The binder covered a patch of the bacterial CRISPR-associated protein Cas2 made up of one side of a helix, the neighbouring strands and nearby loops. The surface was largely nonpolar and aromatic, with lysines at its edges. All structures and binding outcomes described here were computed, not measured.

Target sequence: MACYIVTFEVKDPAKLTSLIEGLKSYGSYCPVNASTWAIITSNTAVQIRDHLMSLIDINDRLFVVRSGAEAAWRNAYGQVHTDWLKKYL

Starting binder, 91 residues: SSEELEKMLEIAEGWIEYAYILFEEAGNLSAYRLFREKFQKAAEEALAEGLSVEEYSDKMYDKFFIIIDEFMDEAEFGPSDSSSSSSSSSQ

The predicted pose of the binder on its target:
């Protein structure tokens, strides 16, 4: 299992909702901000990209990166999110 | 046209739905209701501007990201969450 940071720019909000359902389907997830969510999965970055890109328009933007050894953030949505990020990011 | 109006209403509803998802995940549905009130007002004002569907879509995308930060911020809740990596000296 690895933690991935997924950031996106999706013009059509109906497709954005589908993308978020796709992110949540990984089972463990954390919204970081309105355009960035973190997930836990055994899938690769390429598999995540291919899955999520099928849910959005061809001109939308999608970026998937595996979390590294160090991270920092400001103004997480709440304590649950702070704890999740401390544990898995 | 009525097709264009329907599309613009669907765009605004879509952003309201995504906001609901974010505020529900954040555990703050009272903030969602405040967000929704402000966003709906912005959507109604934009409808009155005589915009094309594409112009309306671009405007509502921008409005969403501007307004969402106002209500997702923890301004009244607490301090910024500083980097936990940089504060690991407590370990």
């Amino acid at each position: 299992m690895a933690c991935y940071i997924v950031t996106f720019e999706v013009k059509d909000p109906a497709k954005l909702t589908s993308l978020i359902e796709g992110l949540k389907s990984y089972g463990s997830y954390c919204p970081v901000n309105a355009s960035t969510w973190a997930i836990i999965t055994s899938n690769t970055a390429v598999q995540i990209r291919d899955h999520l890109m099928s849910l959005i328009d061809i001109n939308d933007r999608l970026f998937v990166v595996r979390s590294g050894a160090e991270a920092a953030w400001r103004n997480a949505y709440g304590q649950v999110h702070t704890d999740w990020l401390k544990k898995y990011l | 046209s009525s097709e264009e109006l329907e599309k613009m209403l669907e765009i605004a509803e879509g952003w309201i739905e995504y906001a609901y998802i974010l505020f529900e995940e954040a555990g703050n549905l009272s903030a969602y209701r405040l967000f929704r009130e402000k966003f709906q007002k912005a959507a109604e004002e934009a409808l009155a501007e005589g915009l094309s569907v594409e112009e309306y879509s671009d405007k509502m995308y921008d409005k969403f990201f501007i307004i969402i930060d106002e209500f997702m911020d923890e301004a009244e809740f607490g301090p910024s969450d500083s980097s936990s990596s940089s504060s690991s000296s407590s370990q």

In the starting model, the binder's first helix laid Trp15 against the target's Pro13 and Leu16, while Tyr18, Ile21 and Leu22 met the patch around target Ile20, Ala34 and Trp37. Binder Glu25 paired with target Lys24. From the third helix, Asp58 and Tyr61 met target Lys11, Phe65 met Ala34 and Ser35, and Met72 met Tyr77.

## Variant 1: position 11

Changing isoleucine 11 to alanine, in the first helix, lowered predicted binding. Both side chains only grazed the target's Pro13, so the contacts did not explain the decline. The starting binder remained the best design so far.

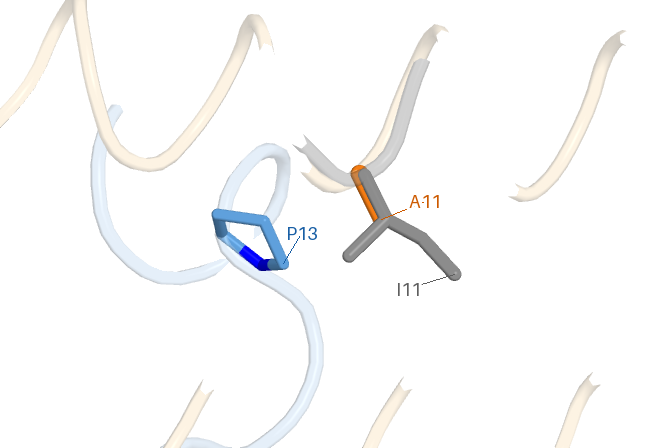
Isoleucine 11 to alanine beside target Pro13, with the old side chain gray, the new one orange and target residues blue. In every panel, a dashed line is a polar contact in that particular model; the discussion ignores those that don't recur across predictions.

## Variant 2: position 65

Phenylalanine 65 to tyrosine, in the third helix, improved modelled binding. The ring still rested on the target's Ala34 but no longer on Ser35, and the added hydroxyl found no hydrogen-bond partner on the target. The contacts left the gain unexplained. Tyr65 was carried forward.

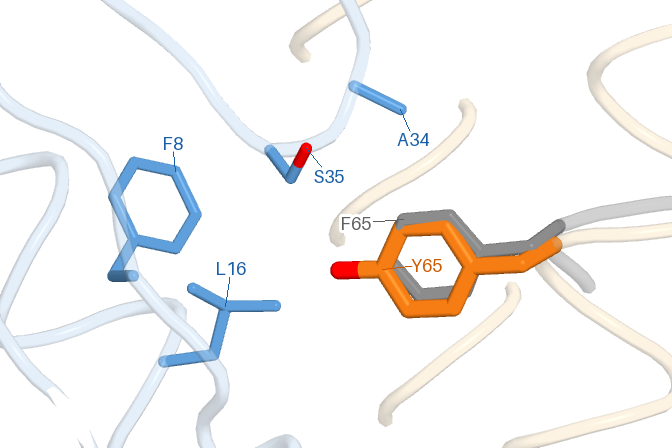
Phenylalanine 65 to tyrosine, with target Phe8, Leu16, Ala34 and Ser35.

## Variant 3: position 15

For tryptophan 15 to isoleucine, in the first helix, the prediction was a steep decline. The indole had covered the target's Pro13 and Leu16, and without it the binder could not be placed reliably. A smaller, branched side chain probably could not replace that broad nonpolar face.

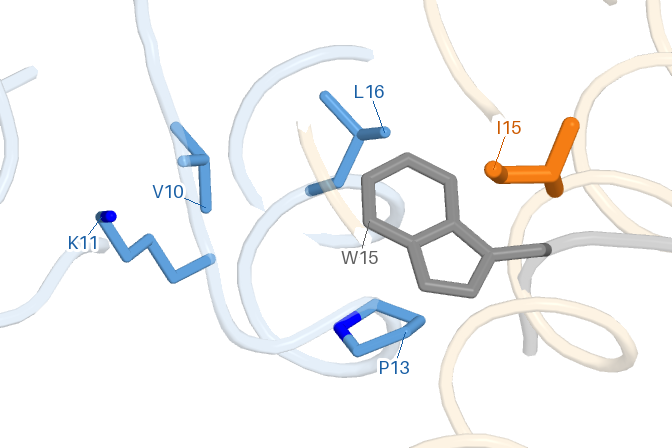
Tryptophan 15 to isoleucine, with target Val10, Lys11, Pro13 and Leu16.

## Variant 4: position 22

With leucine 22 to glutamine, in the first helix, predicted binding fell sharply. Leucine had touched the target's Ala34 and Trp37, whereas glutamine reached only Ala34. The binder shifted, and although its Glu25 moved against Trp37, its Tyr18 lost a hydrogen bond to that residue. In this setting, the amide seemed to give up nonpolar contact without earning a polar bond.

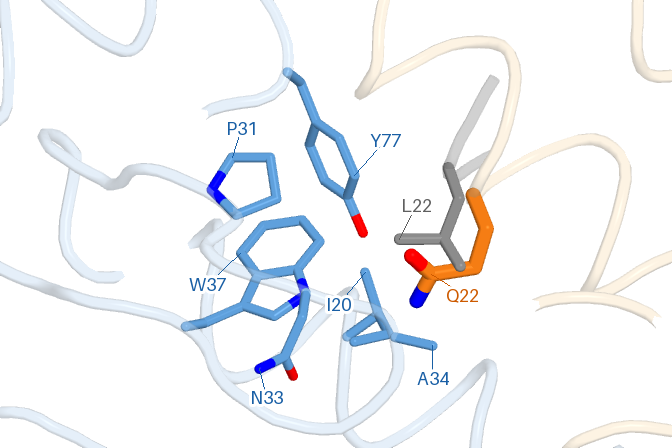
Leucine 22 to glutamine, with target Ile20, Ala34 and Trp37 among the residues drawn.

## Variant 5: positions 14, 22 and 28

Glycine 14 to glutamate, leucine 22 to glutamine and asparagine 28 to histidine together left modelled binding about level. Glu14, in the first helix, touched the target's Pro13 and Ala14 but sat near the like-charged Asp12. Gln22 now hydrogen-bonded to the backbone of target Ala34, and His28, in the loop after that helix, to the backbone of target Tyr77. These bonds may have offset those that binder Tyr18 lost as the pose moved. Variant 2 remained the best design so far.

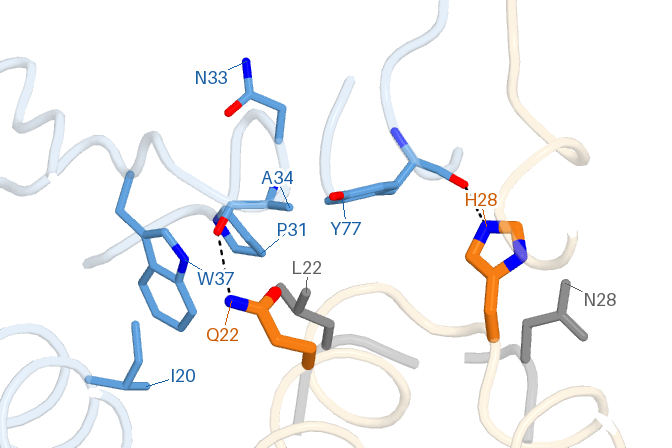
Leucine 22 to glutamine and asparagine 28 to histidine, with target residues including Ala34, Trp37 and Tyr77.

## Variant 6: positions 58, 65 and 84

The prediction for aspartate 58 to isoleucine, tyrosine 65 to serine and serine 84 to isoleucine was much weaker binding. The third helix lost its salt bridge to the target's Lys11 and its ring against Ala34, and binder Leu22 left Trp37. In the tail, Ile84 made a backbone hydrogen bond with target Ala71 and touched Trp73, Lys86 and Leu89, apparently too little to compensate.

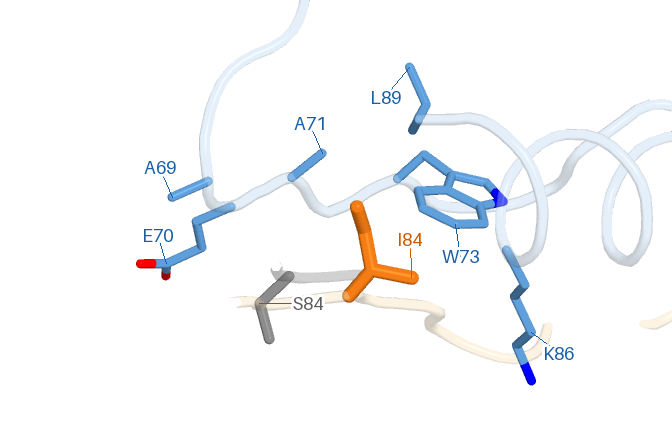
Serine 84 to isoleucine, with target residues including Ala71, Trp73, Lys86 and Leu89.

## Variant 7: positions 11, 57 and 65

When isoleucine 11 to tyrosine, serine 57 to methionine and tyrosine 65 to phenylalanine were combined, predicted binding went down. Tyr11 reached the target's Pro13 and hydrogen-bonded to the Lys11 backbone. In the third helix, Met57 lost serine's faint touch on Lys11, Tyr61 left target Val10, and Phe65 stayed on Ala34. Undoing the change from variant 2 plausibly contributed.

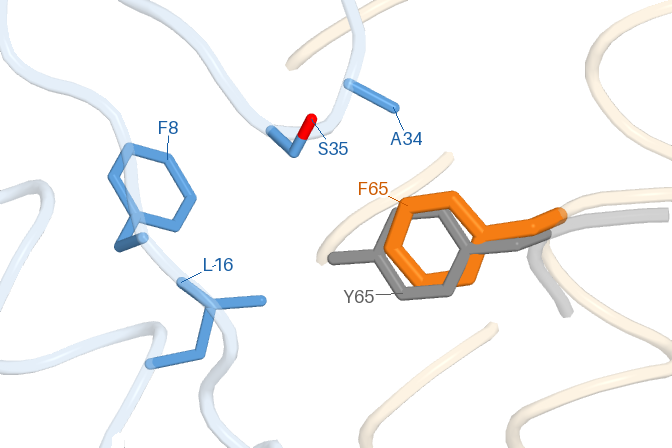
Tyrosine 65 to phenylalanine, with target Phe8, Leu16, Ala34 and Ser35.

## Variant 8: position 25

Glutamate 25 to tryptophan, in the first helix, badly impaired modelled binding. Glutamate had formed a salt bridge with the target's Lys24 and hydrogen bonds with Tyr29 and, through backbone, His81. Tryptophan lay against Tyr29, Pro31, Val80 and His81 but kept none of those bonds, and the binder shifted. The site appeared to need charge pairing more than bulk.

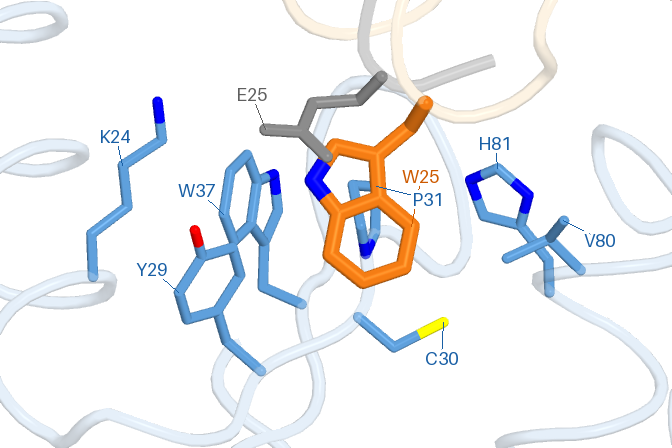
Glutamate 25 to tryptophan, with target residues including Lys24, Tyr29, Pro31 and His81.

## Variant 9: position 89

Serine 89 to glutamate brought no real departure in predicted affinity. Neither residue, near the end of the tail, held steady contact with the target, so the new charge had no evident partner. The change was not kept.

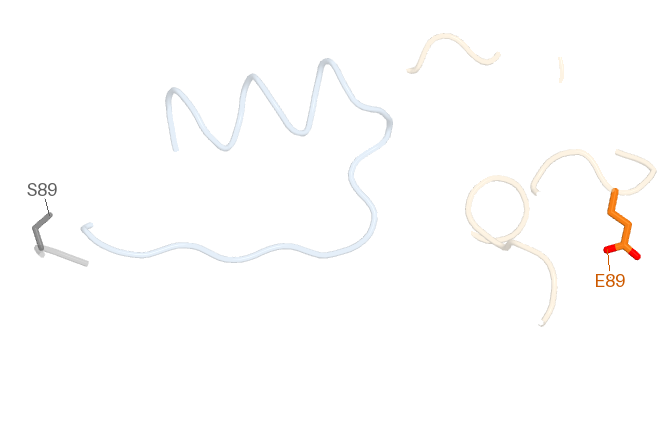
Serine 89 to glutamate, with the old binder laid onto the new pose and no target residue close enough to draw.

## Variant 10: positions 61, 81 and 90

With tyrosine 61 to glutamate, aspartate 81 to asparagine and serine 90 to leucine, expected binding dropped steeply. In the third helix, a ring lying along the target's Val10 and Lys11 gave way to a salt bridge with Lys11, and the pose moved. Neither new tail residue engaged the target. Losing the ring was the likeliest cause, since an exposed ion pair often repays little, but it was not tested alone.

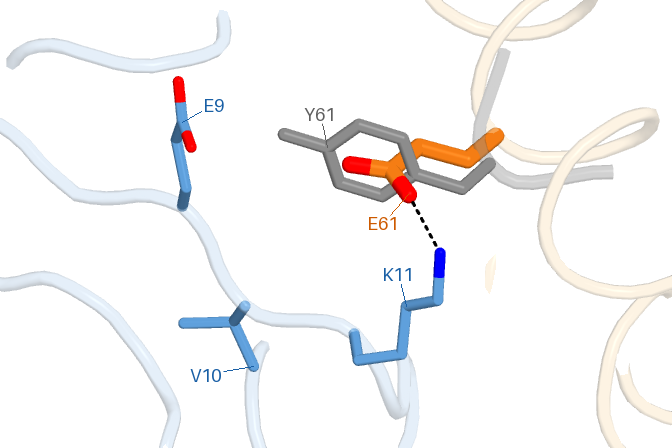
Tyrosine 61 to glutamate, with target Glu9, Val10 and Lys11.

## Variant 11: positions 22, 76 and 90

Leucine 22 to isoleucine, glutamate 76 to arginine and serine 90 to glutamate greatly weakened predicted binding. Ile22 kept the target's Trp37 but traded Ala34 for Tyr77. Arg76, in the third helix, gained a hydrogen bond to target Asn75, while Glu90 stayed free. A β-branched residue may have fitted poorly at 22, though the blame could not be assigned.

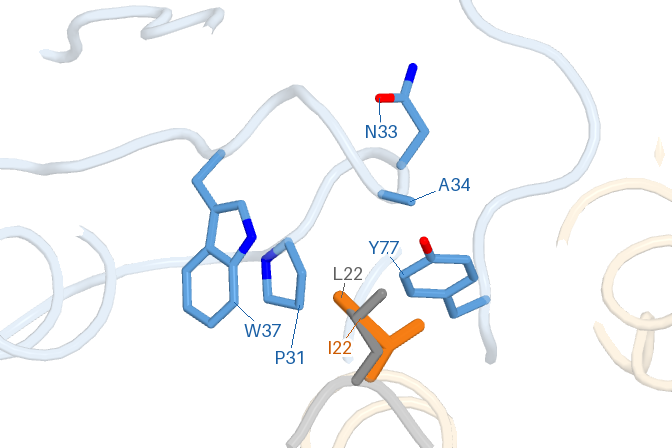
Leucine 22 to isoleucine, with target residues including Ala34, Trp37 and Tyr77.

## Variant 12: positions 17, 18 and 22

For glutamate 17 to leucine, tyrosine 18 to valine and leucine 22 to glutamine, all in the first helix, the prediction was stronger binding. Leu17, like glutamate, only brushed the target's Thr17. Val18 gave up tyrosine's hydrogen bonds and settled against target Pro13 and Leu16. Gln22 reached target Ile20 and bonded to the Ala34 backbone, while binder Glu25 gained contact with Trp37.

Glutamine alone had been predicted to hurt badly, so its neighbours evidently mattered. Removing the large ring may have let it take over tyrosine's role at Ala34. All three changes were carried forward.

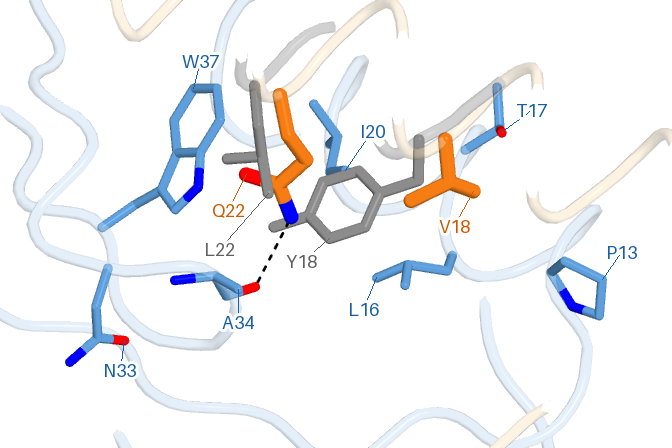
Tyrosine 18 to valine and leucine 22 to glutamine, with target residues including Pro13, Leu16, Ile20 and Ala34.

## Variant 13: position 36

With arginine 36 to lysine, predicted binding stayed put. This second-helix position had no lasting contact with the target either way, and the charge was conserved. Arginine was retained.

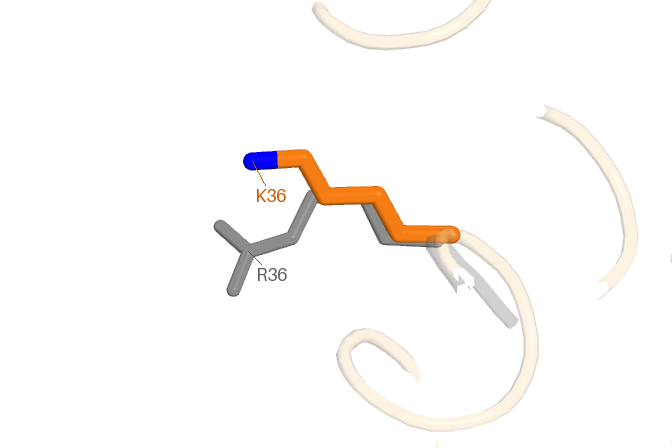
Arginine 36 to lysine, with no target residue near enough to be drawn.

## Variant 14: positions 14, 17 and 25

Glycine 14 to glutamine, leucine 17 to phenylalanine and glutamate 25 to arginine severely impaired modelled binding. No dependable pose emerged. The old residues at 14 and 17 had only skimmed the target, whereas Glu25 had bonded to its Lys24, Tyr29 and His81. A positive charge facing Lys24 was the obvious suspect, although added bulk elsewhere on the first helix could have contributed.

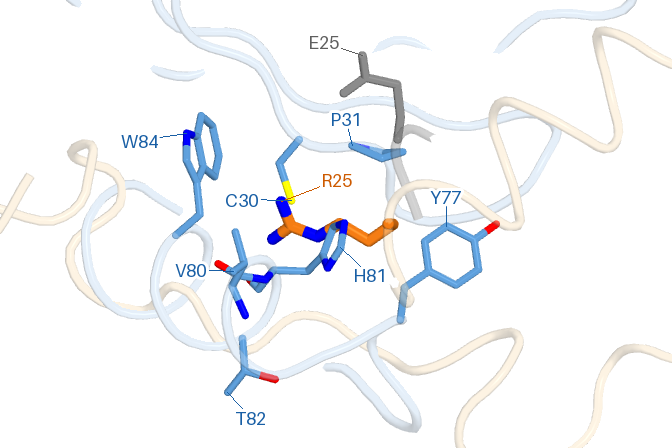
Glutamate 25 to arginine, with the variant laid onto the earlier design's pose near target Pro31, Tyr77 and His81.

## Variant 15: positions 81, 83 and 90

The prediction for aspartate 81 to glutamine, serine 83 to tryptophan and serine 90 to tyrosine was essentially unchanged. These tail positions had all been free. Trp83 now leaned on the target's Trp73 and Lys86, Gln81 grazed Trp73 and Thr82, and Tyr90 found nothing. Pinning a flexible tail may cost as much as such contacts return. None was kept.

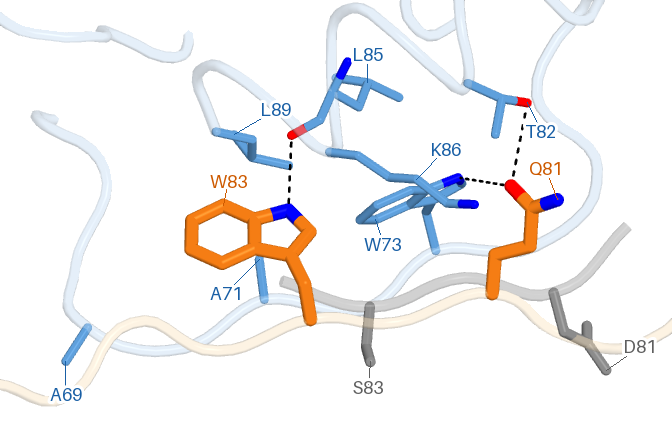
Serine 83 to tryptophan and aspartate 81 to glutamine, with target residues including Trp73, Thr82 and Lys86.

## Variant 16: positions 22, 80 and 83

With glutamine 22 to leucine, serine 80 to leucine and serine 83 to leucine, predicted binding declined. Leu22 regained the target's Trp37 but lost Ile20 and the backbone bond to Ala34. The tail leucines reached target Arg74, Lys86 and Leu89, while the pose shifted and binder Tyr65 left Ala34. This was consistent with glutamine suiting the Val18 background, though the tail changes confounded the comparison.

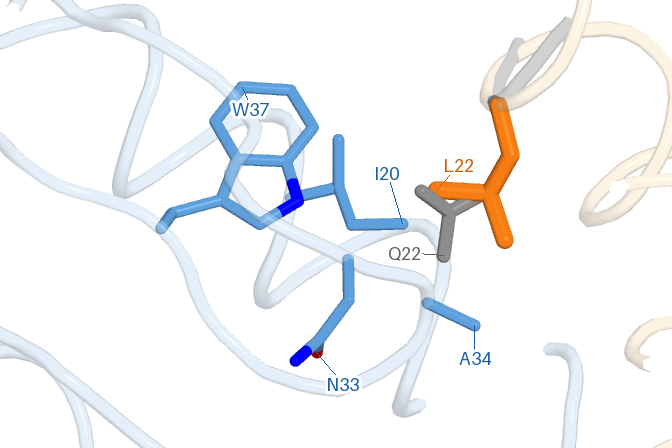
Glutamine 22 to leucine, with target Ile20, Asn33, Ala34 and Trp37.

## Variant 17: positions 28, 68 and 76

Asparagine 28 to histidine, isoleucine 68 to phenylalanine and glutamate 76 to methionine improved modelled binding. His28 lay against the target's Tyr77 and bonded to its backbone. In the third helix, Phe68 kept isoleucine's contact with target Ala34, and Met76 covered target Asn75 and Tyr77, where glutamate had made no steady contact. As the pose adjusted, binder Phe77 also met Asn75. Fuller coverage of this target loop may explain the gain. All three changes were carried forward.

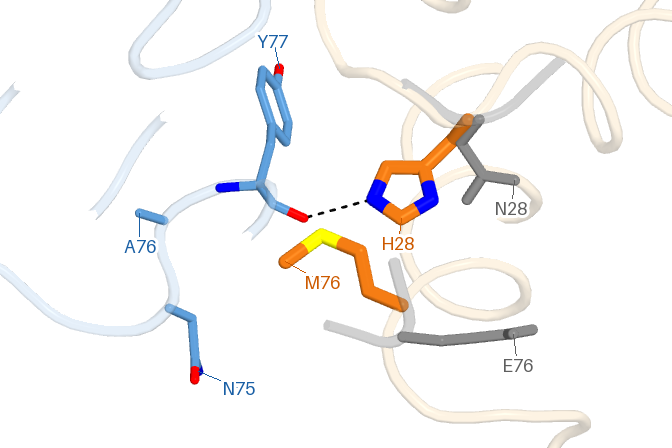
Glutamate 76 to methionine and asparagine 28 to histidine, with target Asn75, Ala76 and Tyr77.

## Variant 18: position 22

Glutamine 22 to arginine gave about the same predicted affinity. Arginine preserved the contact with the target's Ile20 and the hydrogen bond to the Ala34 backbone. It also pressed against Ala34, which binder Phe68 no longer touched. Either long hydrogen-bond donor seemed to serve, and glutamine stayed.

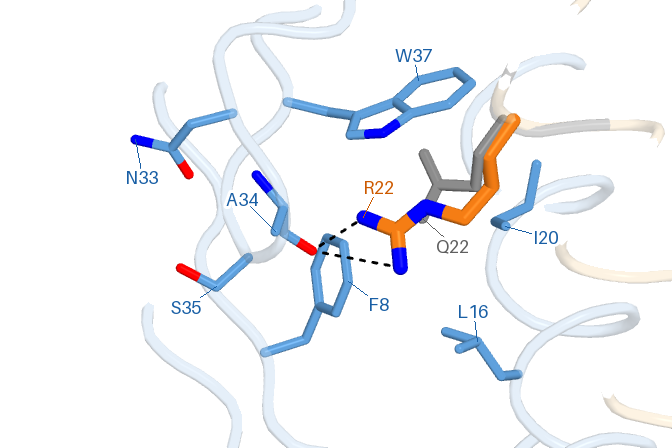
Glutamine 22 to arginine, with target residues including Ile20, Ala34 and Trp37.

## Variant 19: position 28

With histidine 28 to valine, predicted binding held roughly steady. Valine lost both the contact and the backbone bond with the target's Tyr77, and binder Glu25 lay less closely against Lys24. Histidine thus looked dispensable, suggesting that the gain in variant 17 owed more to position 68 or 76. His28 was retained.

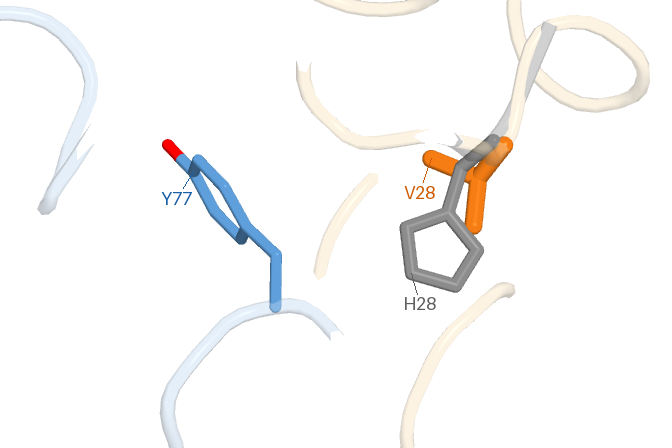
Histidine 28 to valine, beside target Tyr77.

## The resulting design

Variant 17 was the best overall, with a confidently modelled interface and far stronger predicted binding than the start. It carried Leu17, Val18, Gln22, His28, Tyr65, Phe68 and Met76.

Final sequence: SSEELEKMLEIAEGWILVAYIQFEEAGHLSAYRLFREKFQKAAEEALAEGLSVEEYSDKMYDKFYIIFDEFMDEAMFGPSDSSSSSSSSSQ

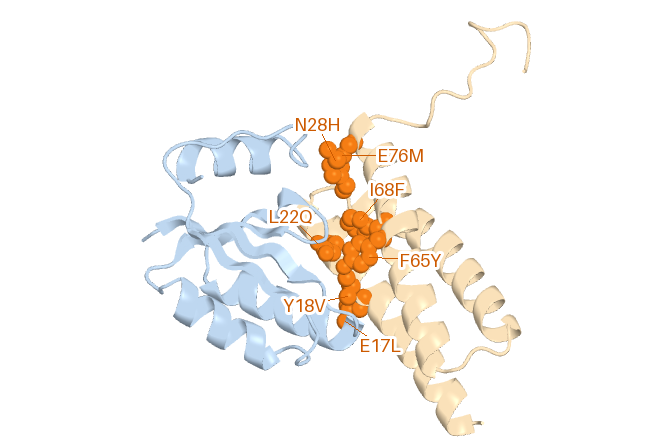
The final complex, with the target pale blue, the binder pale orange and side chains that differ from the start as orange spheres.

## What the predictions favored

On the binder's first helix, the predictions favored a large aromatic at 15 over the target's Pro13 and Leu16, and glutamate at 25 facing target Lys24 and Tyr29. Between them, they favored a small nonpolar residue at 18 together with glutamine or arginine at 22, bonding to the target's Ala34 backbone.

On the third helix, the favored designs kept aspartate at 58 and a ring at 61 against target Lys11, and tyrosine at 65 against Ala34. Phenylalanine at 68 beside Ala34 and methionine at 76 over target Asn75 and Tyr77 were also favored, although only Tyr65 among these was tested alone.

The predictions argued against shrinking binder residues 11 or 15, putting bulk or positive charge at 25, and introducing Gln22 without accompanying changes. Changes to the tail, even those adding contacts, never came with a predicted gain.